Target, the addiction module toxin RelE: MSYSIKWTPSVLKDMEKLPEKITERIINKIEELKFNPFHYLEHYEGADVYKLRVGDYRALIDVDFSNKILKVRIVGHRRNIYKKF

Starting design, a 124-residue nanobody (VHH): QVQLVESGGGLVQAGGSLRLSCAASRYSLRIGVLAWFRRAPGKEREFVAAIRGYSRTTYYADSVKGRFTISRDHAKNTVSLQMNSLRPEDTAVYYCAISLWTGGPYEPELYDYWGQGTRVTVSA

Predicted starting complex, target first:
Amino acid sequence: MSYSIKWTPSVLKDMEKLPEKITERIINKIEELKFNPFHYLEHYEGADVYKLRVGDYRALIDVDFSNKILKVRIVGHRRNIYKKF
Amino acid sequence: QVQLVESGGGLVQAGGSLRLSCAASRYSLRIGVLAWFRRAPGKEREFVAAIRGYSRTTYYADSVKGRFTISRDHAKNTVSLQMNSLRPEDTAVYYCAISLWTGGPYEPELYDYWGQGTRVTVSA
Repeated sequence: MSYSIKWTPSVLKDMEKLPEKITERIINKIEELKFNPFHYLEHYEGADVYKLRVGDYRALIDVDFSNKILKVRIVGHRRNIYKKF
Repeated sequence: QVQLVESGGGLVQAGGSLRLSCAASRYSLRIGVLAWFRRAPGKEREFVAAIRGYSRTTYYADSVKGRFTISRDHAKNTVSLQMNSLRPEDTAVYYCAISLWTGGPYEPELYDYWGQGTRVTVSA
């Protein structure tokens, strides 16, 4: 059973600031997680919080194991993303 | 802010066709689920059709299957609903909506952004 994806309004706003080519890569990579989420996800500061690497960018994702939902919480450059968390 | 603006509603005789359009601003139509809902006078909103932004997988209410087609145009950043073989029971205000969640296209409560609606009247 594949996971569903839940985006957040704050991530939409942050992604507006990025070049279109970068946002396309981030969207593509996140959509790939639906079929094999844990191949690319790495633990970050808790059982249910994970990170996804997309070049110099990172996505922090809350995983709802019970409902199989990947909630895209934060997206940003690797140097800055942990300030927002 | 995300804004959705519907157009293309109007008066049509039964058996006729209309094409509704929804223009989105400040939103990538490759994200989430894009849908049409409708509300007939005195009734609750009901699901009509949805399309997943990324995969373009489509979903239809049983009452419109084979007659209505949902599509999206990336270049114009629009979602469209082609309505053929219209019936008087299709008379309603039609709403464009977007959900940030890809898992449940049918429930209006799960949609985050809504347009103002466009009225469709189908006369006998």

The site on RelE combines a strand edge with a neighbouring helical surface. Target residues S4, I5, K6 and I69 lie in strands, W7 and T8 in a loop, and P9, L12, I27, N28, E31 and K34 in helices. Numbering runs sequentially along each chain and follows no antibody scheme. All structures and binding effects here are computed, and none has been measured.

In the starting design, the binder's CDR3 runs along the strand edge, where L100 and T102 form backbone hydrogen bonds with target W7 and I5, and W101 lies against target S4, K6 and I69. From CDR1, Y27 touches target L12, R30 hydrogen bonds to target N28, and I31 meets target W7, L12 and I27. From CDR2, Y54 rests on target I27, N28 and E31, while R52 sits near target K34. Each trial makes one replacement in the running best, which at first is this starting design.

## Trial 1: I31F

Grafting I31F onto CDR1 of the running best is predicted to loosen its grip on the target greatly. Binder I31 nestles against three hydrophobic target residues, W7, L12 and I27. With phenylalanine there, the binder can no longer be placed on the target with confidence. The replacement keeps the side chain nonpolar, so the likely difficulty is fitting a larger, flat ring into a space that suits isoleucine.

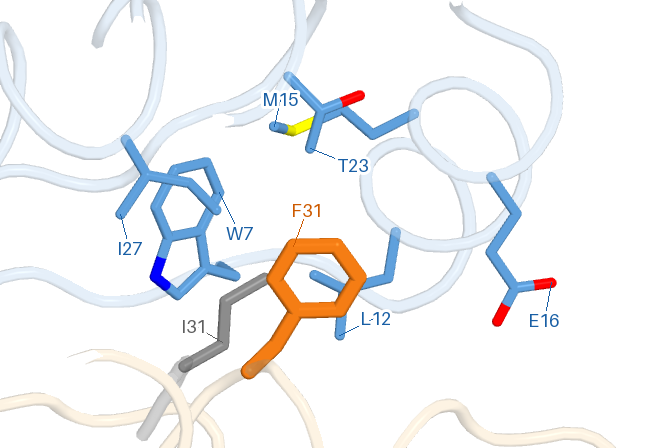
I31F beside target W7, L12 and I27, with the old side chain in gray, the new one in orange and target residues in blue. Throughout, dashed lines are the polar contacts of just the one model drawn; only those that persist from model to model count as bonds in the text.

## Trial 2: I31Y

Adding I31Y to the binder should make binding much weaker. The isoleucine's contacts with target W7, L12 and I27 give way to a complex too uncertain to interpret. Tyrosine presumably brings the same problem of bulk as phenylalanine, along with a hydroxyl that is costly to bury without a partner.

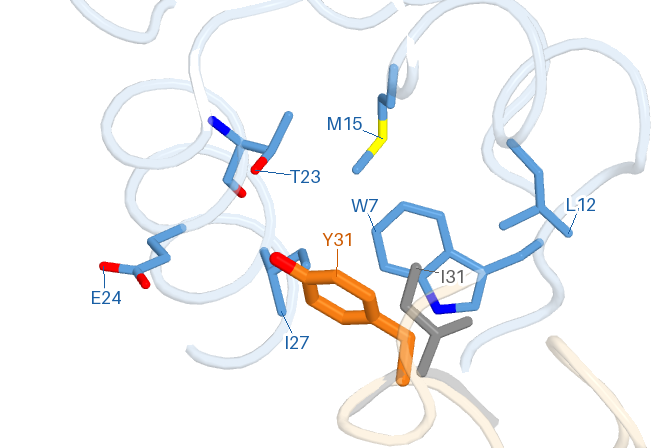
I31Y laid onto the earlier design's pose, near target W7, L12 and I27.

## Trial 3: Y54R

Y54R, in CDR2, is likely to be highly detrimental to binding relative to the running best. Binder Y54 lies across target I27, N28 and E31 and hydrogen bonds to N28. Arginine could in principle pair with target E31, but no dependable bound arrangement emerges. A flexible, charged chain seems a poor substitute for a ring that supplies both a broad surface and a hydrogen bond.

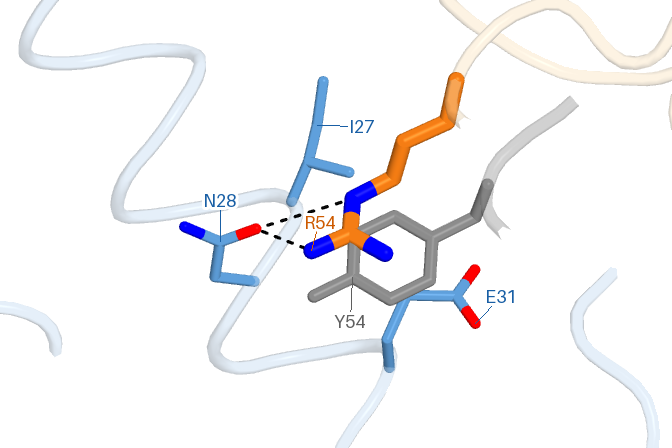
Y54R with target I27, N28 and E31.

## Trial 4: L100Y

Placing L100Y in CDR3 sharply loosens the predicted grip of the running best. Binder L100 does two jobs: its backbone hydrogen bonds to that of target W7, and it fits against target W7, T8, P9 and L12. The tyrosine variant has no reliably modelled position on RelE. A ring that is too large here may disturb the backbone pairing as well as the packing.

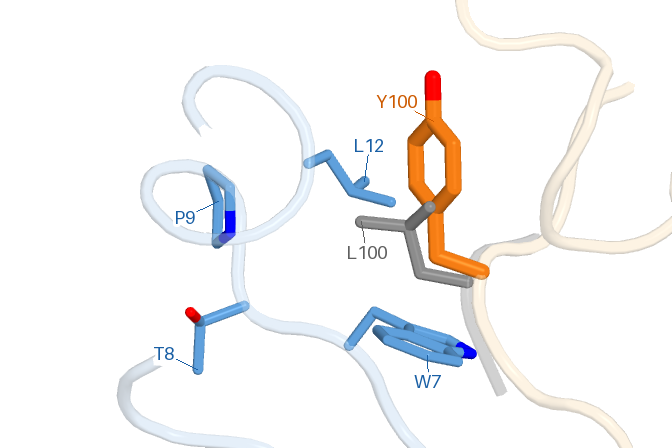
L100Y with target W7, T8, P9 and L12.

## Trial 5: R30L

With R30L in CDR1, binding is expected to be much tighter. Binder R30 hydrogen bonds to target N28, whereas L30 packs against target I27. An exposed hydrogen bond often earns little because water competes for it, so covering more hydrophobic surface is plausibly the better bargain. R30L is carried forward in the new running best.

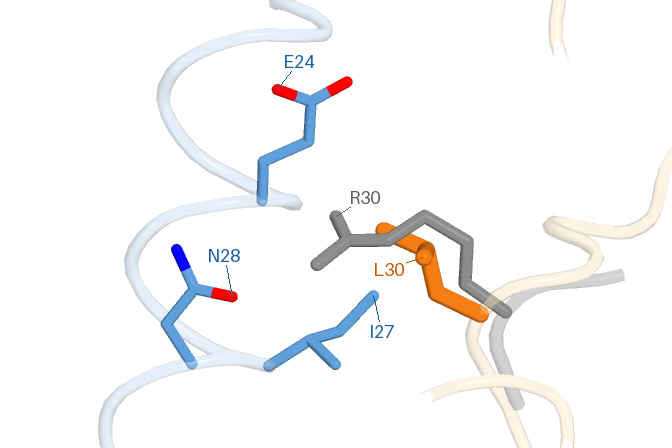
R30L with target E24, I27 and N28.

## Trial 6: W101R

Relative to the running best, W101R in CDR3 is likely to harm binding severely. Binder W101 covers target S4, K6 and I69 and hydrogen bonds to S4. With arginine, the prediction settles on no trustworthy complex. Losing the broad indole ring may be part of the cost, and bringing a positive charge near target K6 may add to it.

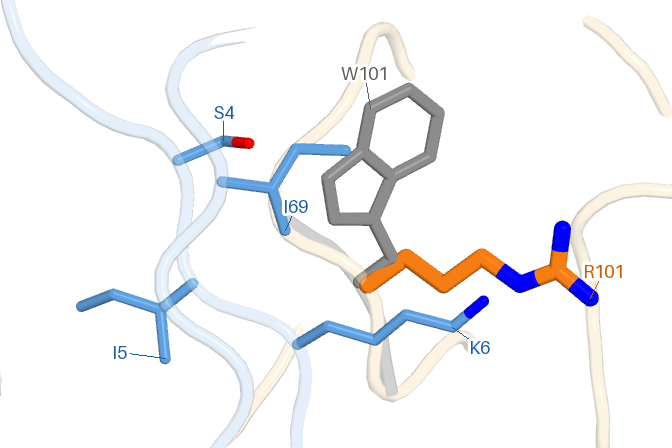
W101R laid onto the earlier design's pose, near target S4, I5, K6 and I69.

## Trial 7: Y113F

Grafting Y113F onto the running best leaves its predicted grip about the same. Binder Y113, in CDR3, only grazes target P9 and L12, while F113 makes fuller contact with L12. The hydroxyl appears dispensable, and the added packing brings no clear benefit. The running best keeps Y113.

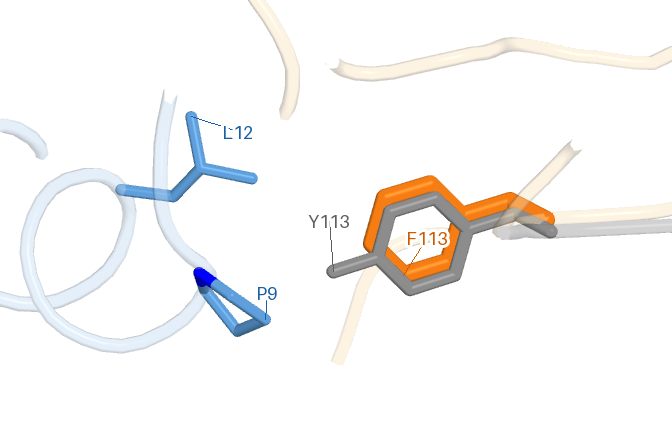
Y113F with target P9 and L12.

## Trial 8: L100T

Adding L100T to the binder should weaken binding greatly. Where leucine spans target W7, T8, P9 and L12, threonine leaves the binder's placement in doubt. It is shorter, more polar and branched next to the backbone, so it probably cannot cover the same nonpolar surface.

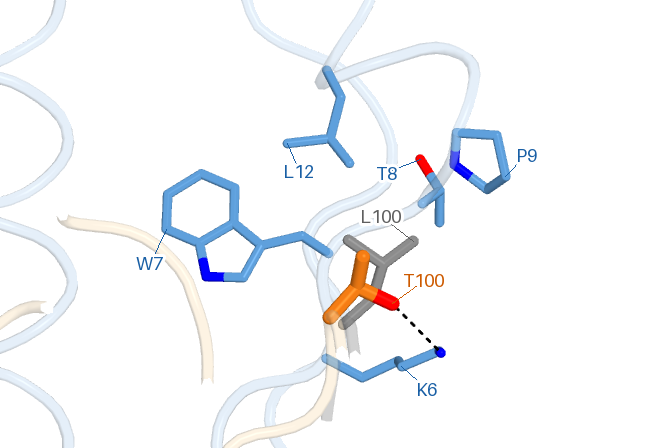
L100T with target W7, T8, P9 and L12.

## Trial 9: T102Q

T102Q, in CDR3, is likely detrimental to binding compared with the running best. Glutamine keeps both of threonine's hydrogen bonds to the backbone of target I5, packs against I5, and adds hydrogen bonds to target E31 and K34. Elsewhere, binder Y113 gains packing against target L12, while binder W101 loses its packing against target S4.

These contacts, mostly gains, do not readily explain the result. A longer list of interactions need not mean a better design, and T102 stays.

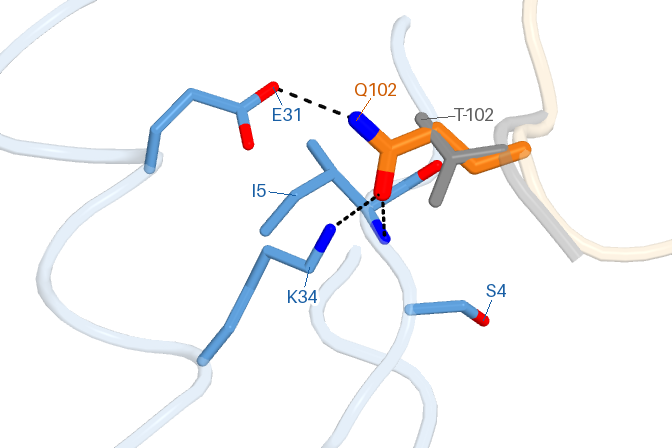
T102Q with target S4, I5, E31 and K34.

## Trial 10: R52L

Introducing R52L into CDR2 leaves the modelled grip essentially unchanged. Binder R52 holds a positive charge close to target K34, and leucine removes that charge while scarcely reaching the lysine. The apparent repulsion may cost little, perhaps because water screens it. The replacement is not kept.

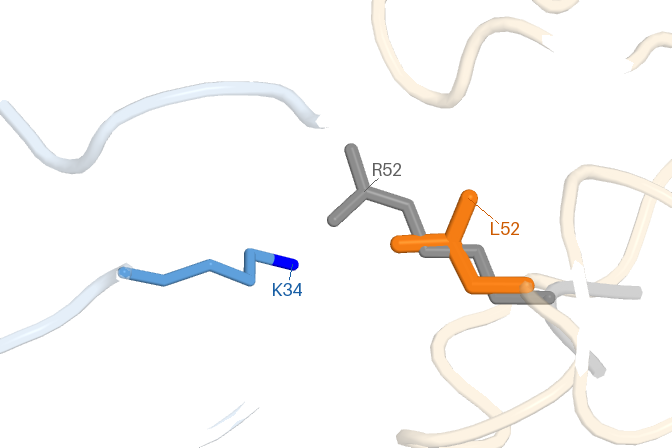
R52L with target K34.

## Trial 11: L100V

L100V should make binding much weaker. Leucine's fit against target W7, T8, P9 and L12 is replaced by no convincing bound structure. Valine resembles threonine in shape but is nonpolar, so polarity alone cannot account for both results. The reach and branching of the side chain probably matter too.

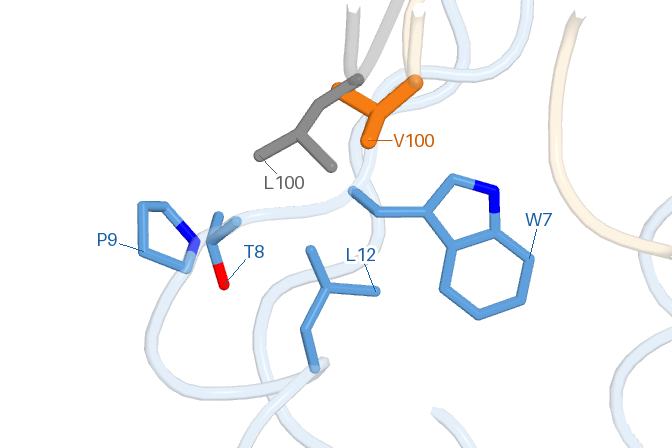
L100V with target W7, T8, P9 and L12.

## Trial 12: T102D

T102D is likely, relative to the running best, to benefit binding. Aspartate preserves both hydrogen bonds to the backbone of target I5, adds packing against I5 and forms a salt bridge with target K34. It also comes close to the like charge of target E31.

Glutamine reaches the same neighbours without a charge and fares worse, which suggests that attraction to the lysine matters and outweighs the repulsion. T102D joins R30L in the running best.

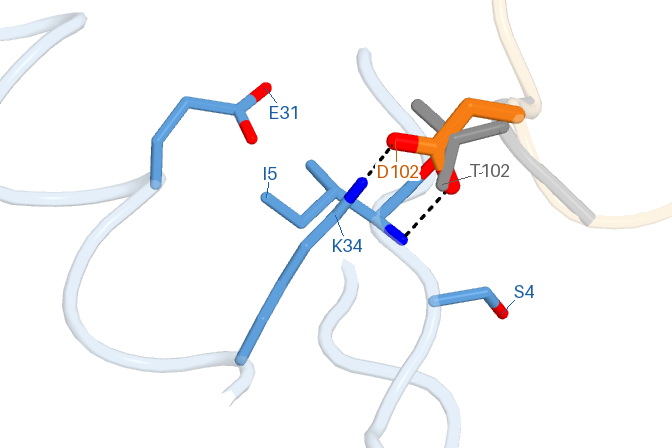
T102D with target S4, I5, E31 and K34.

## Trial 13: R52Q

Grafting R52Q onto the running best makes no appreciable difference to its predicted grip. Glutamine removes the positive charge near target K34 and makes only glancing contact with it. Since a polar and a nonpolar replacement both come out neutral, binder position 52 seems to contribute little. R52 remains.

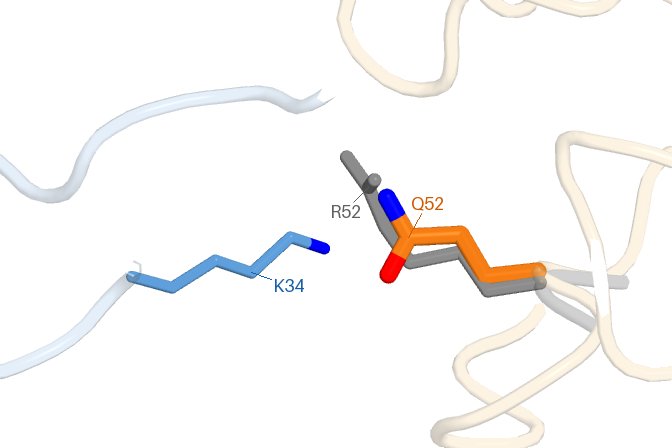
R52Q with target K34.

## Trial 14: Y27V

With Y27V in CDR1, binding should be about as tight as before. Valine rests against target L12, as tyrosine does, although binder I31 loses its own contact with that leucine. A small nonpolar side chain appears sufficient at binder position 27, but it offers no advantage, and Y27 is retained.

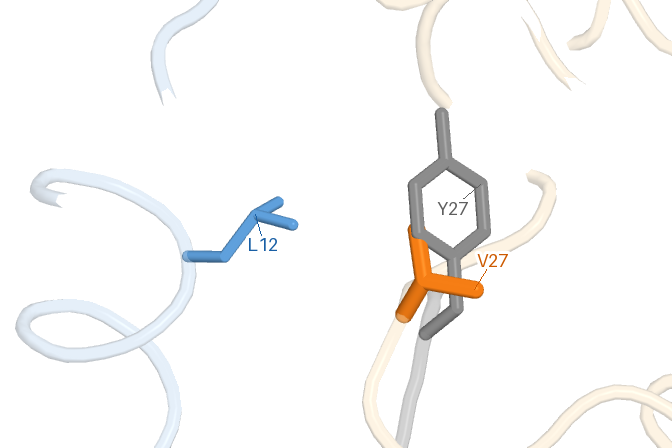
Y27V with target L12.

## Trial 15: L100I

L100I is likely to be detrimental to binding relative to the running best. Isoleucine keeps the backbone hydrogen bond with target W7 and touches the same target residues, W7, T8, P9 and L12, so the contacts alone do not explain the loss. The two side chains are isomers, and moving the branch next to the backbone may make the fit less comfortable. The penalty is milder than with the shorter valine.

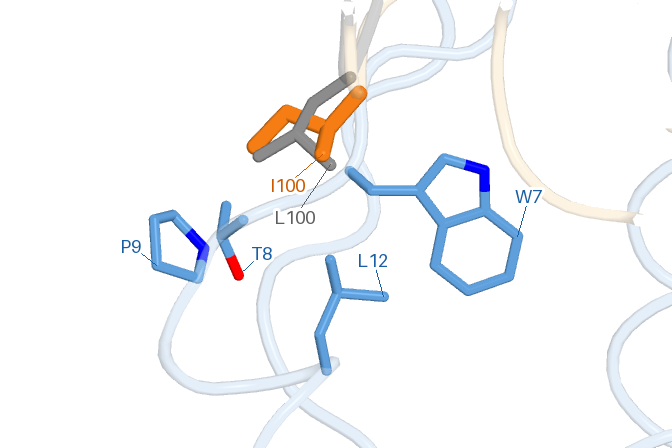
L100I with target W7, T8, P9 and L12.

## Trial 16: L100Q

Putting L100Q into the running best is predicted to loosen its grip greatly. Glutamine retains the backbone pairing with target W7 and adds another hydrogen bond to that residue's backbone. It still lies against target W7 and L12, but loses leucine's packing against T8 and P9. The extra bond apparently cannot repay the lost packing and the cost of taking an amide out of water.

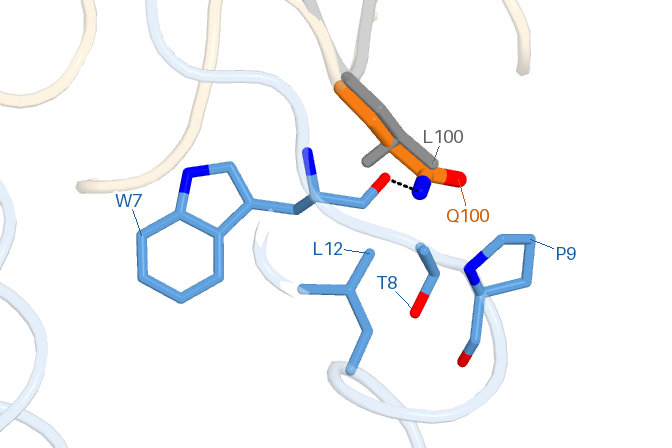
L100Q with target W7, T8, P9 and L12.

## Trial 17: W101N

Adding W101N to the binder should make binding weaker. Tryptophan's hydrogen bond to target S4 and its packing against S4, K6 and I69 disappear, and asparagine merely brushes target S4, I5 and K6. This points to the value of a large ring over the strands. The loss is smaller than with arginine, consistent with an additional penalty for positive charge here.

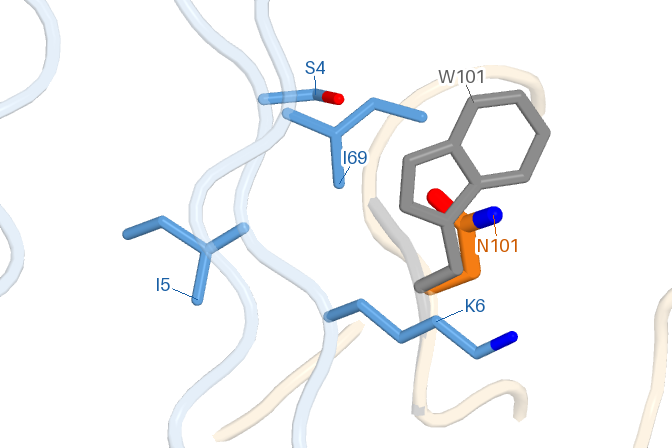
W101N with target S4, I5, K6 and I69.

## Trial 18: D102P

D102P is likely to be very damaging to binding compared with the running best. Binder D102 hydrogen bonds to the backbone of target I5 and pairs with target K34, whereas the proline variant cannot be positioned with any certainty. Proline has neither a charge nor a backbone NH, and its ring restricts the chain, so it probably disrupts the strand pairing as well as removing the salt bridge.

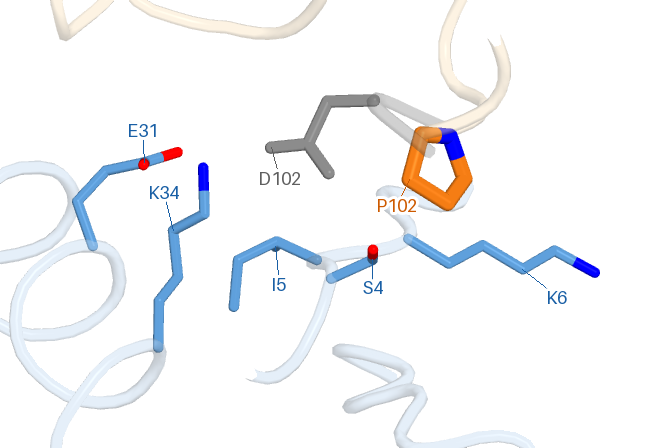
D102P with target S4, I5, K6, E31 and K34.

## Trial 19: I31W

Grafting I31W onto the running best is expected to loosen its grip severely. Isoleucine's packing against target W7, L12 and I27 again gives way to an unreliable model of the complex. All three aromatic replacements at binder position 31 behave alike, supporting the inference that space there is limited.

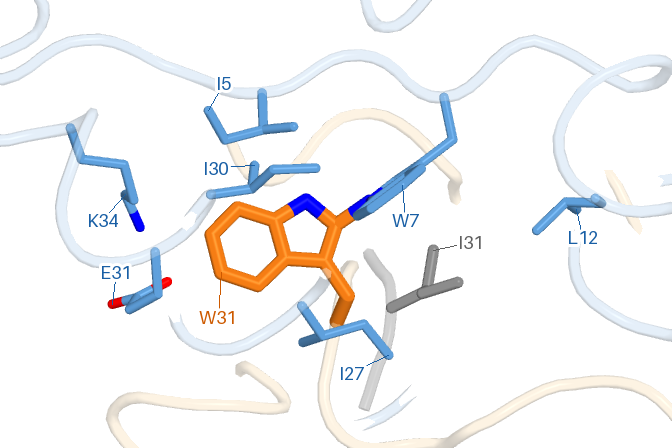
I31W among target residues including I5, W7, L12 and I27.

## What RelE wants from a binder

The overall best design carries R30L and T102D, and is predicted to bind far better than the start.

Its sequence: QVQLVESGGGLVQAGGSLRLSCAASRYSLLIGVLAWFRRAPGKEREFVAAIRGYSRTTYYADSVKGRFTISRDHAKNTVSLQMNSLRPEDTAVYYCAISLWDGGPYEPELYDYWGQGTRVTVSA

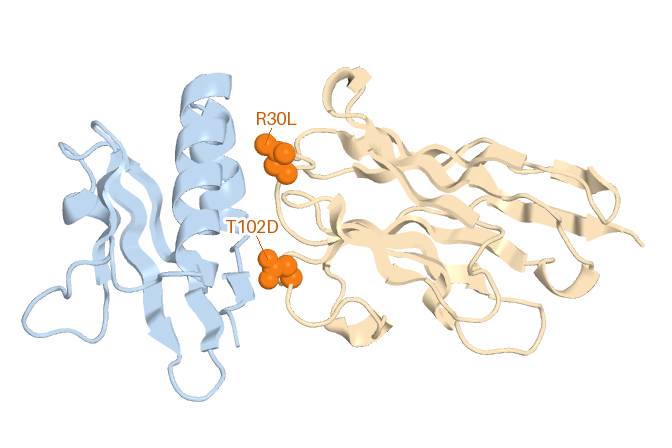
The whole final complex, with the target in pale blue, the binder in pale orange and the side chains changed by R30L and T102D as orange spheres.

The predictions favor a CDR3 that pairs its backbone with target I5 and W7 and presents three distinct side chains. Binder position 100 prefers leucine, and even its isomer falls short. Position 101 does best with the broad ring of tryptophan over target S4, K6 and I69. Position 102 favors a short, acidic side chain that reaches target K34 while preserving the backbone bonds.

On the helical surface, the predictions favor aliphatic residues in CDR1, with L30 against target I27 and I31 against target W7, L12 and I27, together with the ring and hydrogen bond of Y54 in CDR2. The final model also shows a salt bridge from binder R26 to target E16 and a hydrogen bond from framework H74 to target E24, though no trial tests their worth. Binder positions 27, 52 and 113 tolerate the replacements tried without clear gain.

In the binder, the predictions argue against aromatic rings at 31, arginine at 54 or 101, a small polar residue at 101, and glutamine or proline at 102. At 100, they disfavor shorter, bulkier, polar and beta-branched side chains. Overall, they reward well-fitted nonpolar contacts and intact backbone pairing more than additional hydrogen bonds.